# Reshaping a nanobody against the ribonuclease E inhibitor RraB

The target was RraB, a ribonuclease E inhibitor from the Rhizobium/Agrobacterium group, possibly just one domain of it. The site was largely helical, a hydrophobic patch bordered by polar and charged side chains.

Target sequence: MDDTFPDDEHGDVLRQMKEQGDDLSAPRDVDFSVVFPDEASAQSFIEIMKTHFDKIRYSKIETLEQPTWDVTATRFMIPSYREITQMEQLLGNAAAEFGGENDGWGCFSVIK

Starting nanobody: EVQLVESGGGLVQAGGSLRLSCVASGIDIELNFLAWYRQPPGNERDWVATIFDEWTGLADSVKGRFTVSRDNAKNTLYLQMNSLEPEDTATYYCWDITNAIWGQGTLVTVSS

This is the structural model for those sequences.
């Protein structure tokens, strides 16, 4: 019981992964997404973050209302609840400086 | 009370060196994403350096001249500035991105 995930968005994802047989102690590429209202803001964010991630890329996402710029930062890590939530907070705070916000995270499963 | 306090700024001749300090109180900076920014007179804040875990990042304009580091025992972030140029004149700020906290700034003036 002490090892259960918190009852929140990130905890729910990790719980579902574990229930589907994912080996959560295995490190893997974890993708973190943030979105920005314009390309210049996305580029400014990437400039300060790029040496701290294994890979960063971005693309323009056309929507009916206005386009957005999706930045995906990839880090090879164990997807623990603590590290995922700390990274989401870090990326959200950095993105907010440039008018952006978190847009989720994900990774491929590691089944054993 | 959580605070970041910068010091070490001053007047220096071109080619000289300064070391800036950012002392944190009320938080432990060891695991935090920390940054130096600077604001030249009449301009917006520009990124200078980041440090997270064991990795650092530097703006292209300061690579080879500036170094960022921290001393966890003193809860202090440093910026070592060598080969200073008049264009480095600015108020320098530290930023704890993890906690979304800025310092008050320390002025660096580089004269020819």
């Amino acid at each position: 019981m002490d090892d259960t995930f918190p009852d929140d968005e990130h905890g729910d994802v990790l719980r579902q992964m574990k229930e589907q047989g994912d080996d959560l102690s295995a490190p893997r590429d974890v993708d973190f997404s943030v979105v920005f209202p314009d390309e210049a803001s996305a580029q400014s964010f990437i400039e300060i973050m790029k040496t701290h991630f294994d890979k960063i890329r971005y693309s323009k996402i056309e929507t009916l209302e206005q386009p957005t710029w999706d930045v995906t930062a990839t880090r090879f890590m164990i997807p623990s609840y603590r590290e995922i939530t700390q990274m989401e907070q870090l990326l959200g705070n950095a993105a907010a400086e440039f008018g952006g916000e978190n847009d989720g995270w994900g990774c491929f499963s590691v089944i054993k | 009370e959580v605070q970041l306090v910068e010091s070490g700024g001053g007047l220096v001749q071109a080619g000289g060196s300064l070391r800036l300090s950012c002392v944190a109180s009320g938080i432990d900076i060891e695991l935090n994403f920390l940054a130096w920014y600077r604001q030249p007179p009449g301009n917006e804040r520009d990124w200078v350096a980041t440090i997270f875990d064991e990795w650092t990042g530097l703006a292209d304009s300061v690579k080879g001249r500036f170094t960022v580091s921290r001393d966890n025992a003193k809860n202090t972030l440093y910026l070592q500035m060598n080969s200073l140029e008049p264009e480095d004149t600015a108020t320098y700020y530290c930023w704890d991105i993890t906690n979304a906290i800025w310092g008050q700034g320390t002025l660096v003036t580089v004269s020819s």

Numbering runs sequentially along each chain, not by an antibody scheme. All structures and changes in binding described here were computed, and none was measured.

## Threonine 50 to isoleucine

The binder bearing threonine 50 to isoleucine was predicted to hold the target less well than the starting design. In CDR2, Thr50 had packed against the target's His52 and hydrogen-bonded to it. Isoleucine cannot make that bond, a plausible cause, though the variant could not be placed reliably on the target.

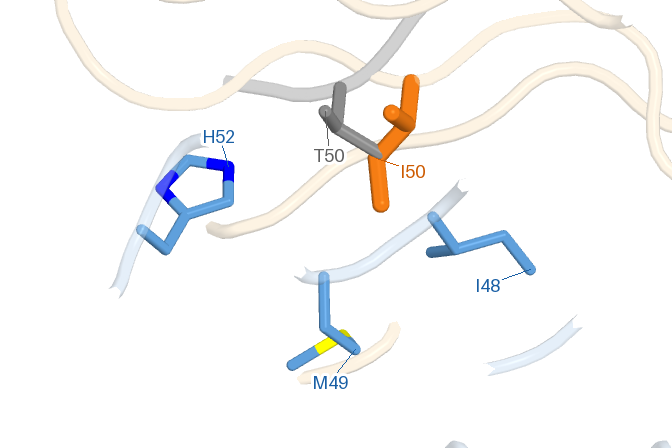
Threonine 50 to isoleucine near the target's Ile48, Met49 and His52, with the old side chain gray, the new one orange and target residues blue. The close-ups each come from a single predicted structure, whose polar contacts are dashed; some don't hold up in repeat predictions, and the text doesn't count them.

## Phenylalanine 33 to tryptophan, glycine 57 to isoleucine

Predicted binding worsened with phenylalanine 33 to tryptophan and glycine 57 to isoleucine. Phe33, in CDR1, had rested on the target's Met49, His52 and Leu90, while Gly57 in CDR2 only grazed Thr51 and His52. Either larger side chain might have crowded the interface, but no dependable model of the complex emerged.

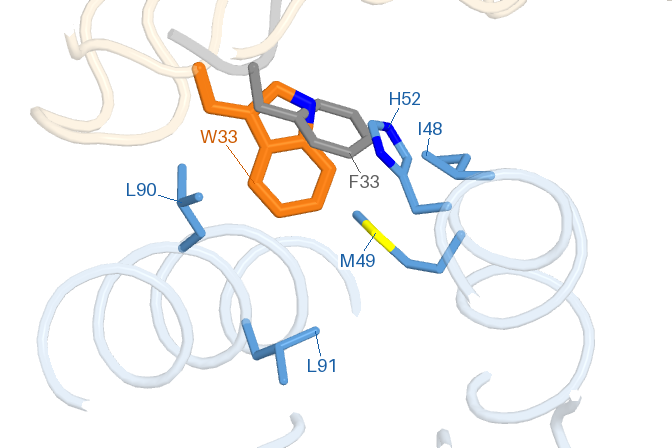
Phenylalanine 33 to tryptophan among the target's Met49, His52 and Leu90.

## Tryptophan 55 to glutamate

Binding after tryptophan 55 to glutamate was predicted to be much stronger. The CDR2 tryptophan had hardly reached the target's Thr51 and His52. Glutamate formed a salt bridge with the target's Arg75, and the binder's Phe52 now packed against that arginine too. Trading an underused ring for a complementary charge probably helped, and this became the working design.

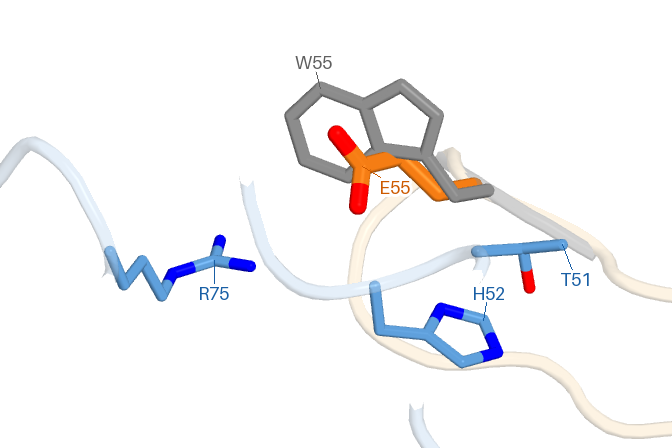
Tryptophan 55 to glutamate with the target's Thr51, His52 and Arg75.

## Tryptophan 95 to glutamate, threonine 98 to leucine

Under tryptophan 95 to glutamate and threonine 98 to leucine, both in CDR3, computed affinity fell. Trp95 had lain against the target's Ala94 and Glu97; its replacement put a negative charge beside Glu97, the likelier problem. Leu98 kept the backbone hydrogen bonds to the target's Gln89 and Asn93 and added packing on Gln86, Gln89 and Leu90. The binder's Tyr37 gained a hydrogen bond, but its Ile97, Ala100 and Trp102 lost packing.

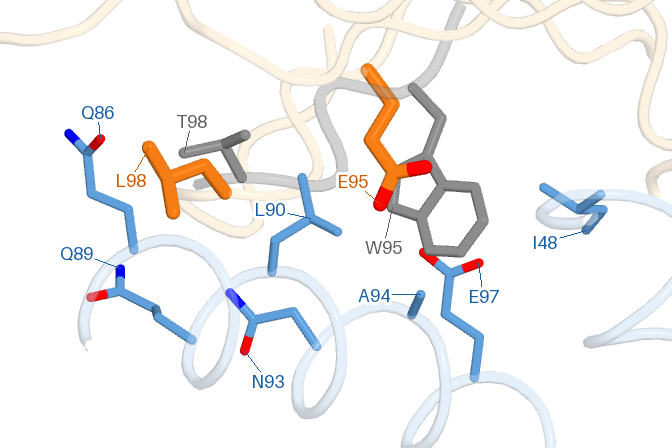
Tryptophan 95 to glutamate and threonine 98 to leucine beside the target's Gln89, Asn93, Ala94 and Glu97.

## Phenylalanine 52 to tryptophan, aspartate 53 to glutamate

The variant with phenylalanine 52 to tryptophan and aspartate 53 to glutamate was expected to grip the target better than the working design. The larger CDR2 ring kept the target's His52, Arg75, Met87 and Leu90 and also reached Phe53. Glu53 preserved the aspartate's salt bridge to Arg75. Broader packing may have outweighed the contacts CDR3 lost with the target's Gln89 and Leu90, though neither replacement was tested alone. Both were carried forward.

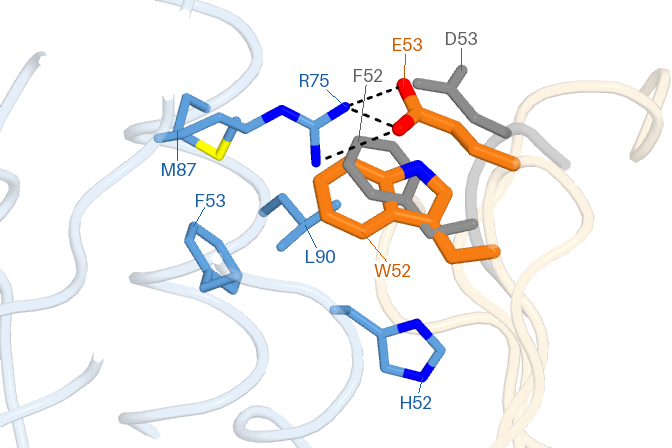
Phenylalanine 52 to tryptophan and aspartate 53 to glutamate against the target's His52, Phe53, Arg75, Met87 and Leu90.

## Phenylalanine 33 to tyrosine, alanine 100 to serine

With phenylalanine 33 to tyrosine and alanine 100 to serine, modelled binding worsened sharply. Tyr33 retained the ring's packing and hydrogen-bonded to the backbone of the target's Ile48, while Ser100 in CDR3 touched Asn93 as alanine had. The contacts did not explain the loss, although burying a hydroxyl can cost more than its hydrogen bond repays.

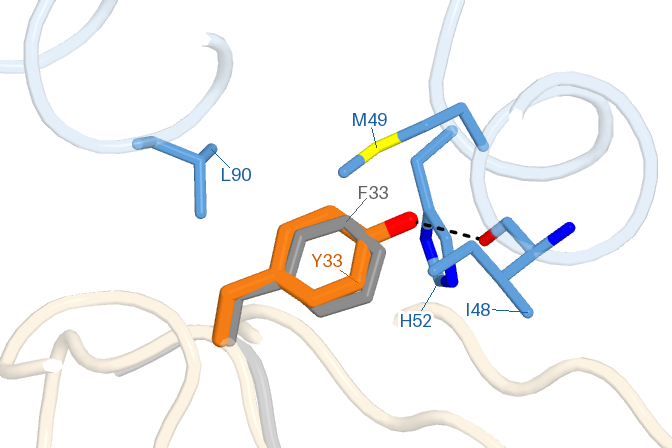
Phenylalanine 33 to tyrosine near the target's Ile48, Met49, His52 and Leu90.

## Isoleucine 97 to leucine

Binding after isoleucine 97 to leucine was computed to be weaker. Both CDR3 residues packed on the target's Ala94 and made a backbone hydrogen bond to Asn93. The contacts offered no explanation; isoleucine's branching near the backbone may simply have fitted better.

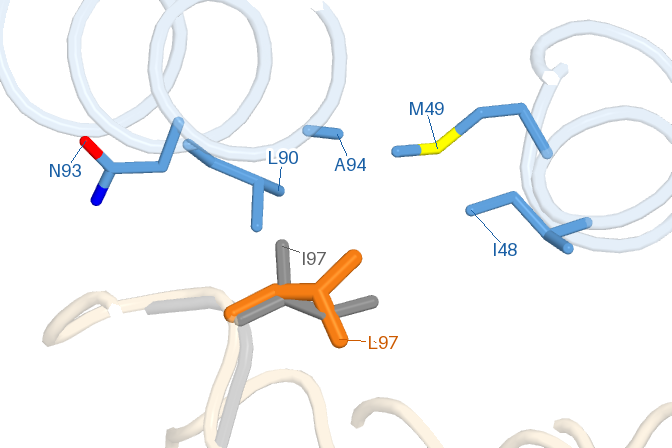
Isoleucine 97 to leucine beside the target's Leu90, Asn93 and Ala94.

## Phenylalanine 33 to leucine

Under phenylalanine 33 to leucine, predicted affinity declined. Leucine still reached the target's Met49 and Leu90 but lost His52, and a regained backbone bond from the binder's Thr98 to Gln89 did not compensate. Hydrophobicity alone was apparently not enough here.

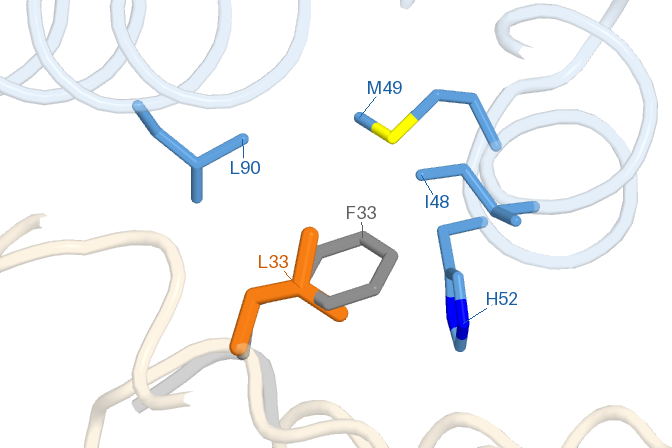
Phenylalanine 33 to leucine among the target's Met49, His52 and Leu90.

## Glycine 57 to aspartate

The binder carrying glycine 57 to aspartate was predicted to stick better than the working design. Where glycine had only brushed the surface, aspartate packed on the target's Thr51 and hydrogen-bonded to it. A short polar side chain seemed to suit that hydroxyl-bearing neighbor, and the replacement was kept.

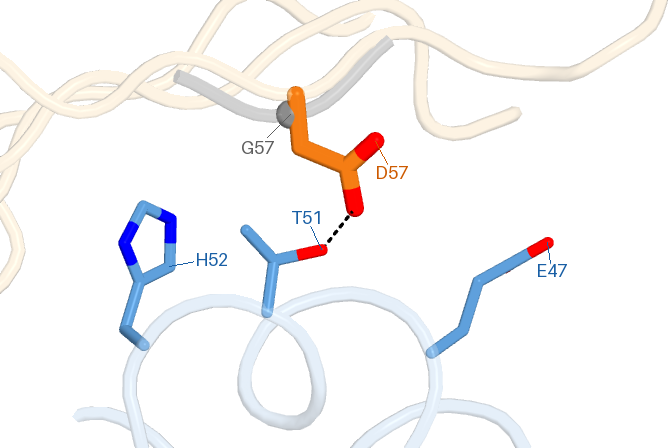
Glycine 57 to aspartate near the target's Glu47, Thr51 and His52.

## Tryptophan 52 to methionine

Computed binding deteriorated with tryptophan 52 to methionine. Methionine kept the target's His52 but gave up Phe53, Arg75, Met87 and Leu90. A slender, flexible chain presumably could not cover the surface that the broad ring had spanned.

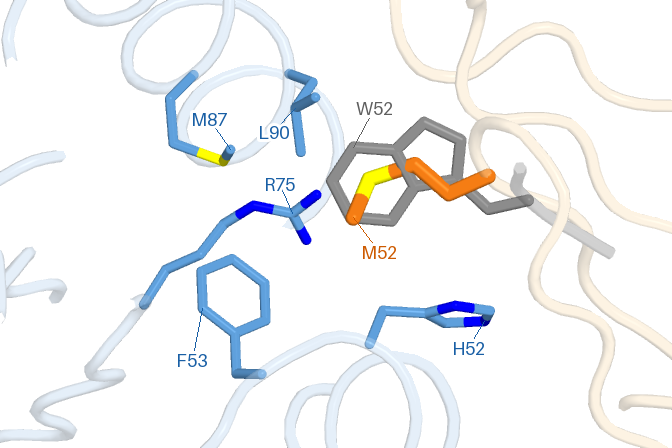
Tryptophan 52 to methionine with the target's His52, Phe53, Arg75, Met87 and Leu90.

## Tryptophan 95 to phenylalanine

After tryptophan 95 to phenylalanine, predicted binding was far weaker. Tryptophan had by then stretched across the target's Ile48, Ala94 and Glu97, whereas phenylalanine reached only Glu97. The binder's Thr50 also lost its packing on Ile48. This position apparently needed tryptophan's size as well as an aromatic ring.

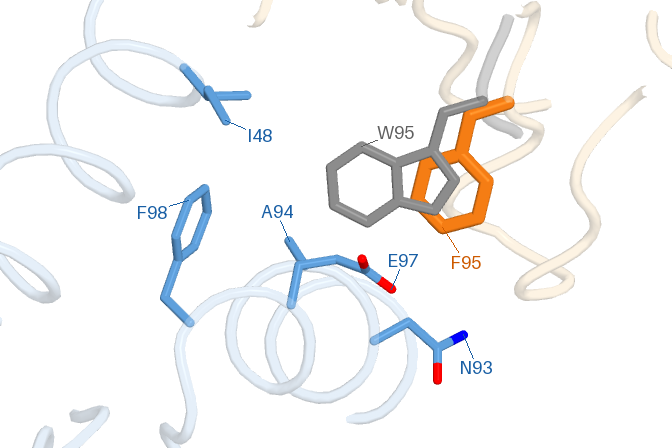
Tryptophan 95 to phenylalanine near the target's Ile48, Ala94 and Glu97.

## Glutamate 55 to isoleucine, threonine 98 to asparagine

Under glutamate 55 to isoleucine and threonine 98 to asparagine, modelled affinity rose. In the working design, Glu55 no longer bridged to the target's Arg75 and merely packed on Thr51 and His52, so its charge may have become dispensable. Ile55 packed on His52, Asn98 kept the backbone bond to the target's Asn93, and the binder's Ile97 gained packing on Asn93. The credit could not be divided, and both replacements stayed.

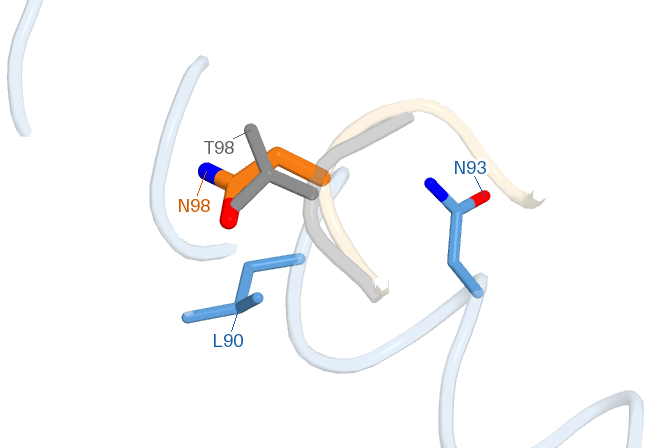
Threonine 98 to asparagine beside the target's Leu90 and Asn93.

## Phenylalanine 33 to methionine, isoleucine 55 to serine

The variant bearing phenylalanine 33 to methionine and isoleucine 55 to serine was expected to bind less well than the working design. Met33 touched the same target residues as the ring had, and Ser55 added a hydrogen bond to the target's His52. Those contacts left the decline unexplained, though a more flexible side chain at 33 or a smaller one at 55 could have contributed.

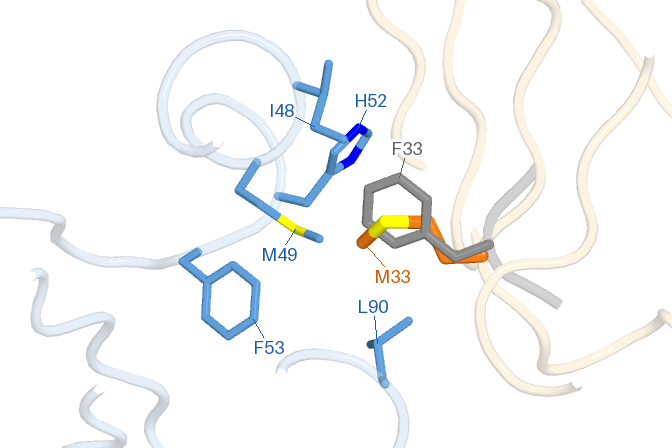
Phenylalanine 33 to methionine among the target's Met49, His52 and Leu90.

## Tryptophan 52 to asparagine, isoleucine 55 to lysine

Predicted binding worsened greatly with tryptophan 52 to asparagine and isoleucine 55 to lysine. Asn52 hydrogen-bonded to the target's His52 but abandoned the ring's other partners, while Lys55 shifted from His52 to Thr51. The binder's Thr50 lost its hold on His52, and its Glu53 lost the salt bridge to Arg75. Together, the replacements seemed to loosen much of CDR2.

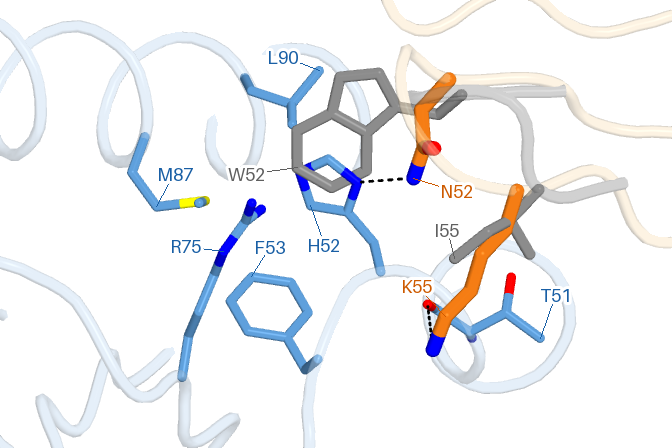
Tryptophan 52 to asparagine and isoleucine 55 to lysine near the target's Thr51, His52, Arg75 and Leu90.

## Isoleucine 55 to valine

Binding after isoleucine 55 to valine was computed to be about the same. Valine also packed on the target's His52, suggesting that isoleucine's extra carbon added little. The working design kept isoleucine.

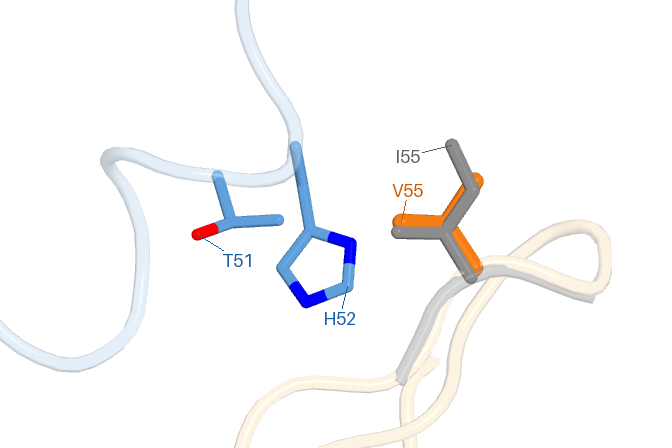
Isoleucine 55 to valine beside the target's Thr51 and His52.

## Asparagine 99 to arginine

Under asparagine 99 to arginine, predicted affinity hardly moved. Both CDR3 side chains only skimmed the target's Asn93, so the new charge apparently found no partner. It was not adopted.

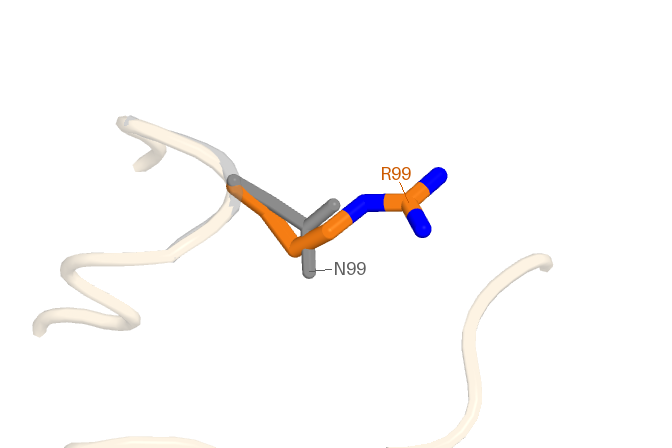
Asparagine 99 to arginine, with no target residue near enough to draw.

## Asparagine 99 to histidine

The binder with asparagine 99 to histidine was predicted to hold about as well as the working design. Histidine likewise made only glancing contact with the target's Asn93, consistent with a peripheral position. Asparagine stayed.

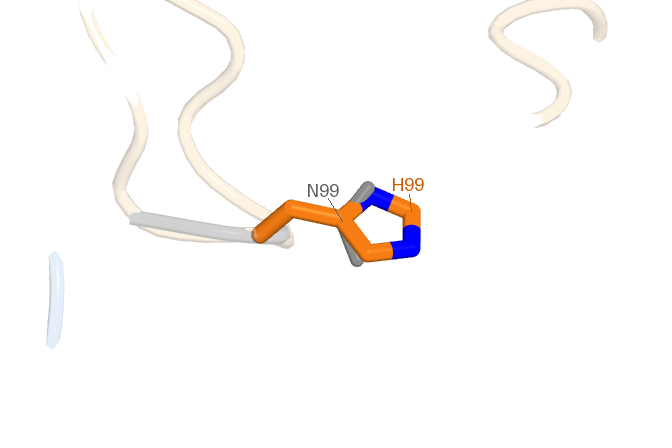
Asparagine 99 to histidine, with no target residue in close range.

## What the predictions favored

The best design carried Trp52, Glu53, Ile55, Asp57 and Asn98. It was predicted to bind far better than the start, with a confidently modelled interface.

Final nanobody: EVQLVESGGGLVQAGGSLRLSCVASGIDIELNFLAWYRQPPGNERDWVATIWEEITDLADSVKGRFTVSRDNAKNTLYLQMNSLEPEDTATYYCWDINNAIWGQGTLVTVSS

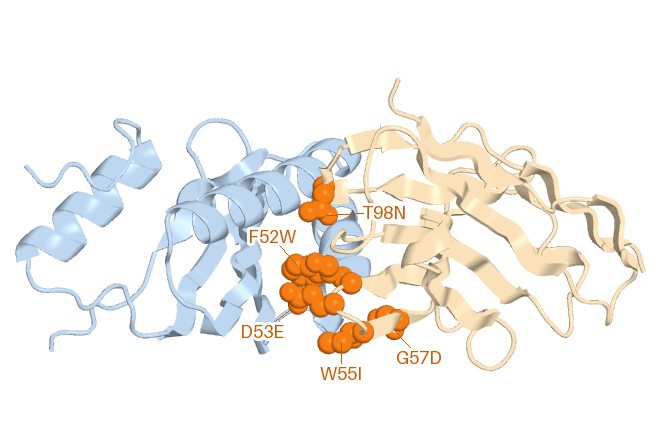
The final complex, with the target pale blue, the binder pale orange and side chains that differ from the start as orange spheres.

The predictions favored an aromatic core in the binder: Phe33 over the target's Met49, His52 and Leu90, Trp52 reaching from His52 to Met87 and Leu90, and Trp95 against Ala94 and Glu97. Around it they favored precise polar pairings, with Thr50 bonded to the target's His52, an acid at 53 facing Arg75, and Asp57 on Thr51. CDR3 held the target's Asn93 through the backbone at 97 and 98, with isoleucine preferred to leucine at 97. Binder position 55 ultimately accepted either isoleucine or valine, and 99 tolerated both replacements tried.

They argued against shrinking the core rings or removing the hydroxyl at binder position 50. On the less certain evidence of paired replacements, they also discouraged a larger or more polar ring at 33 and an acid at 95 beside the target's Glu97.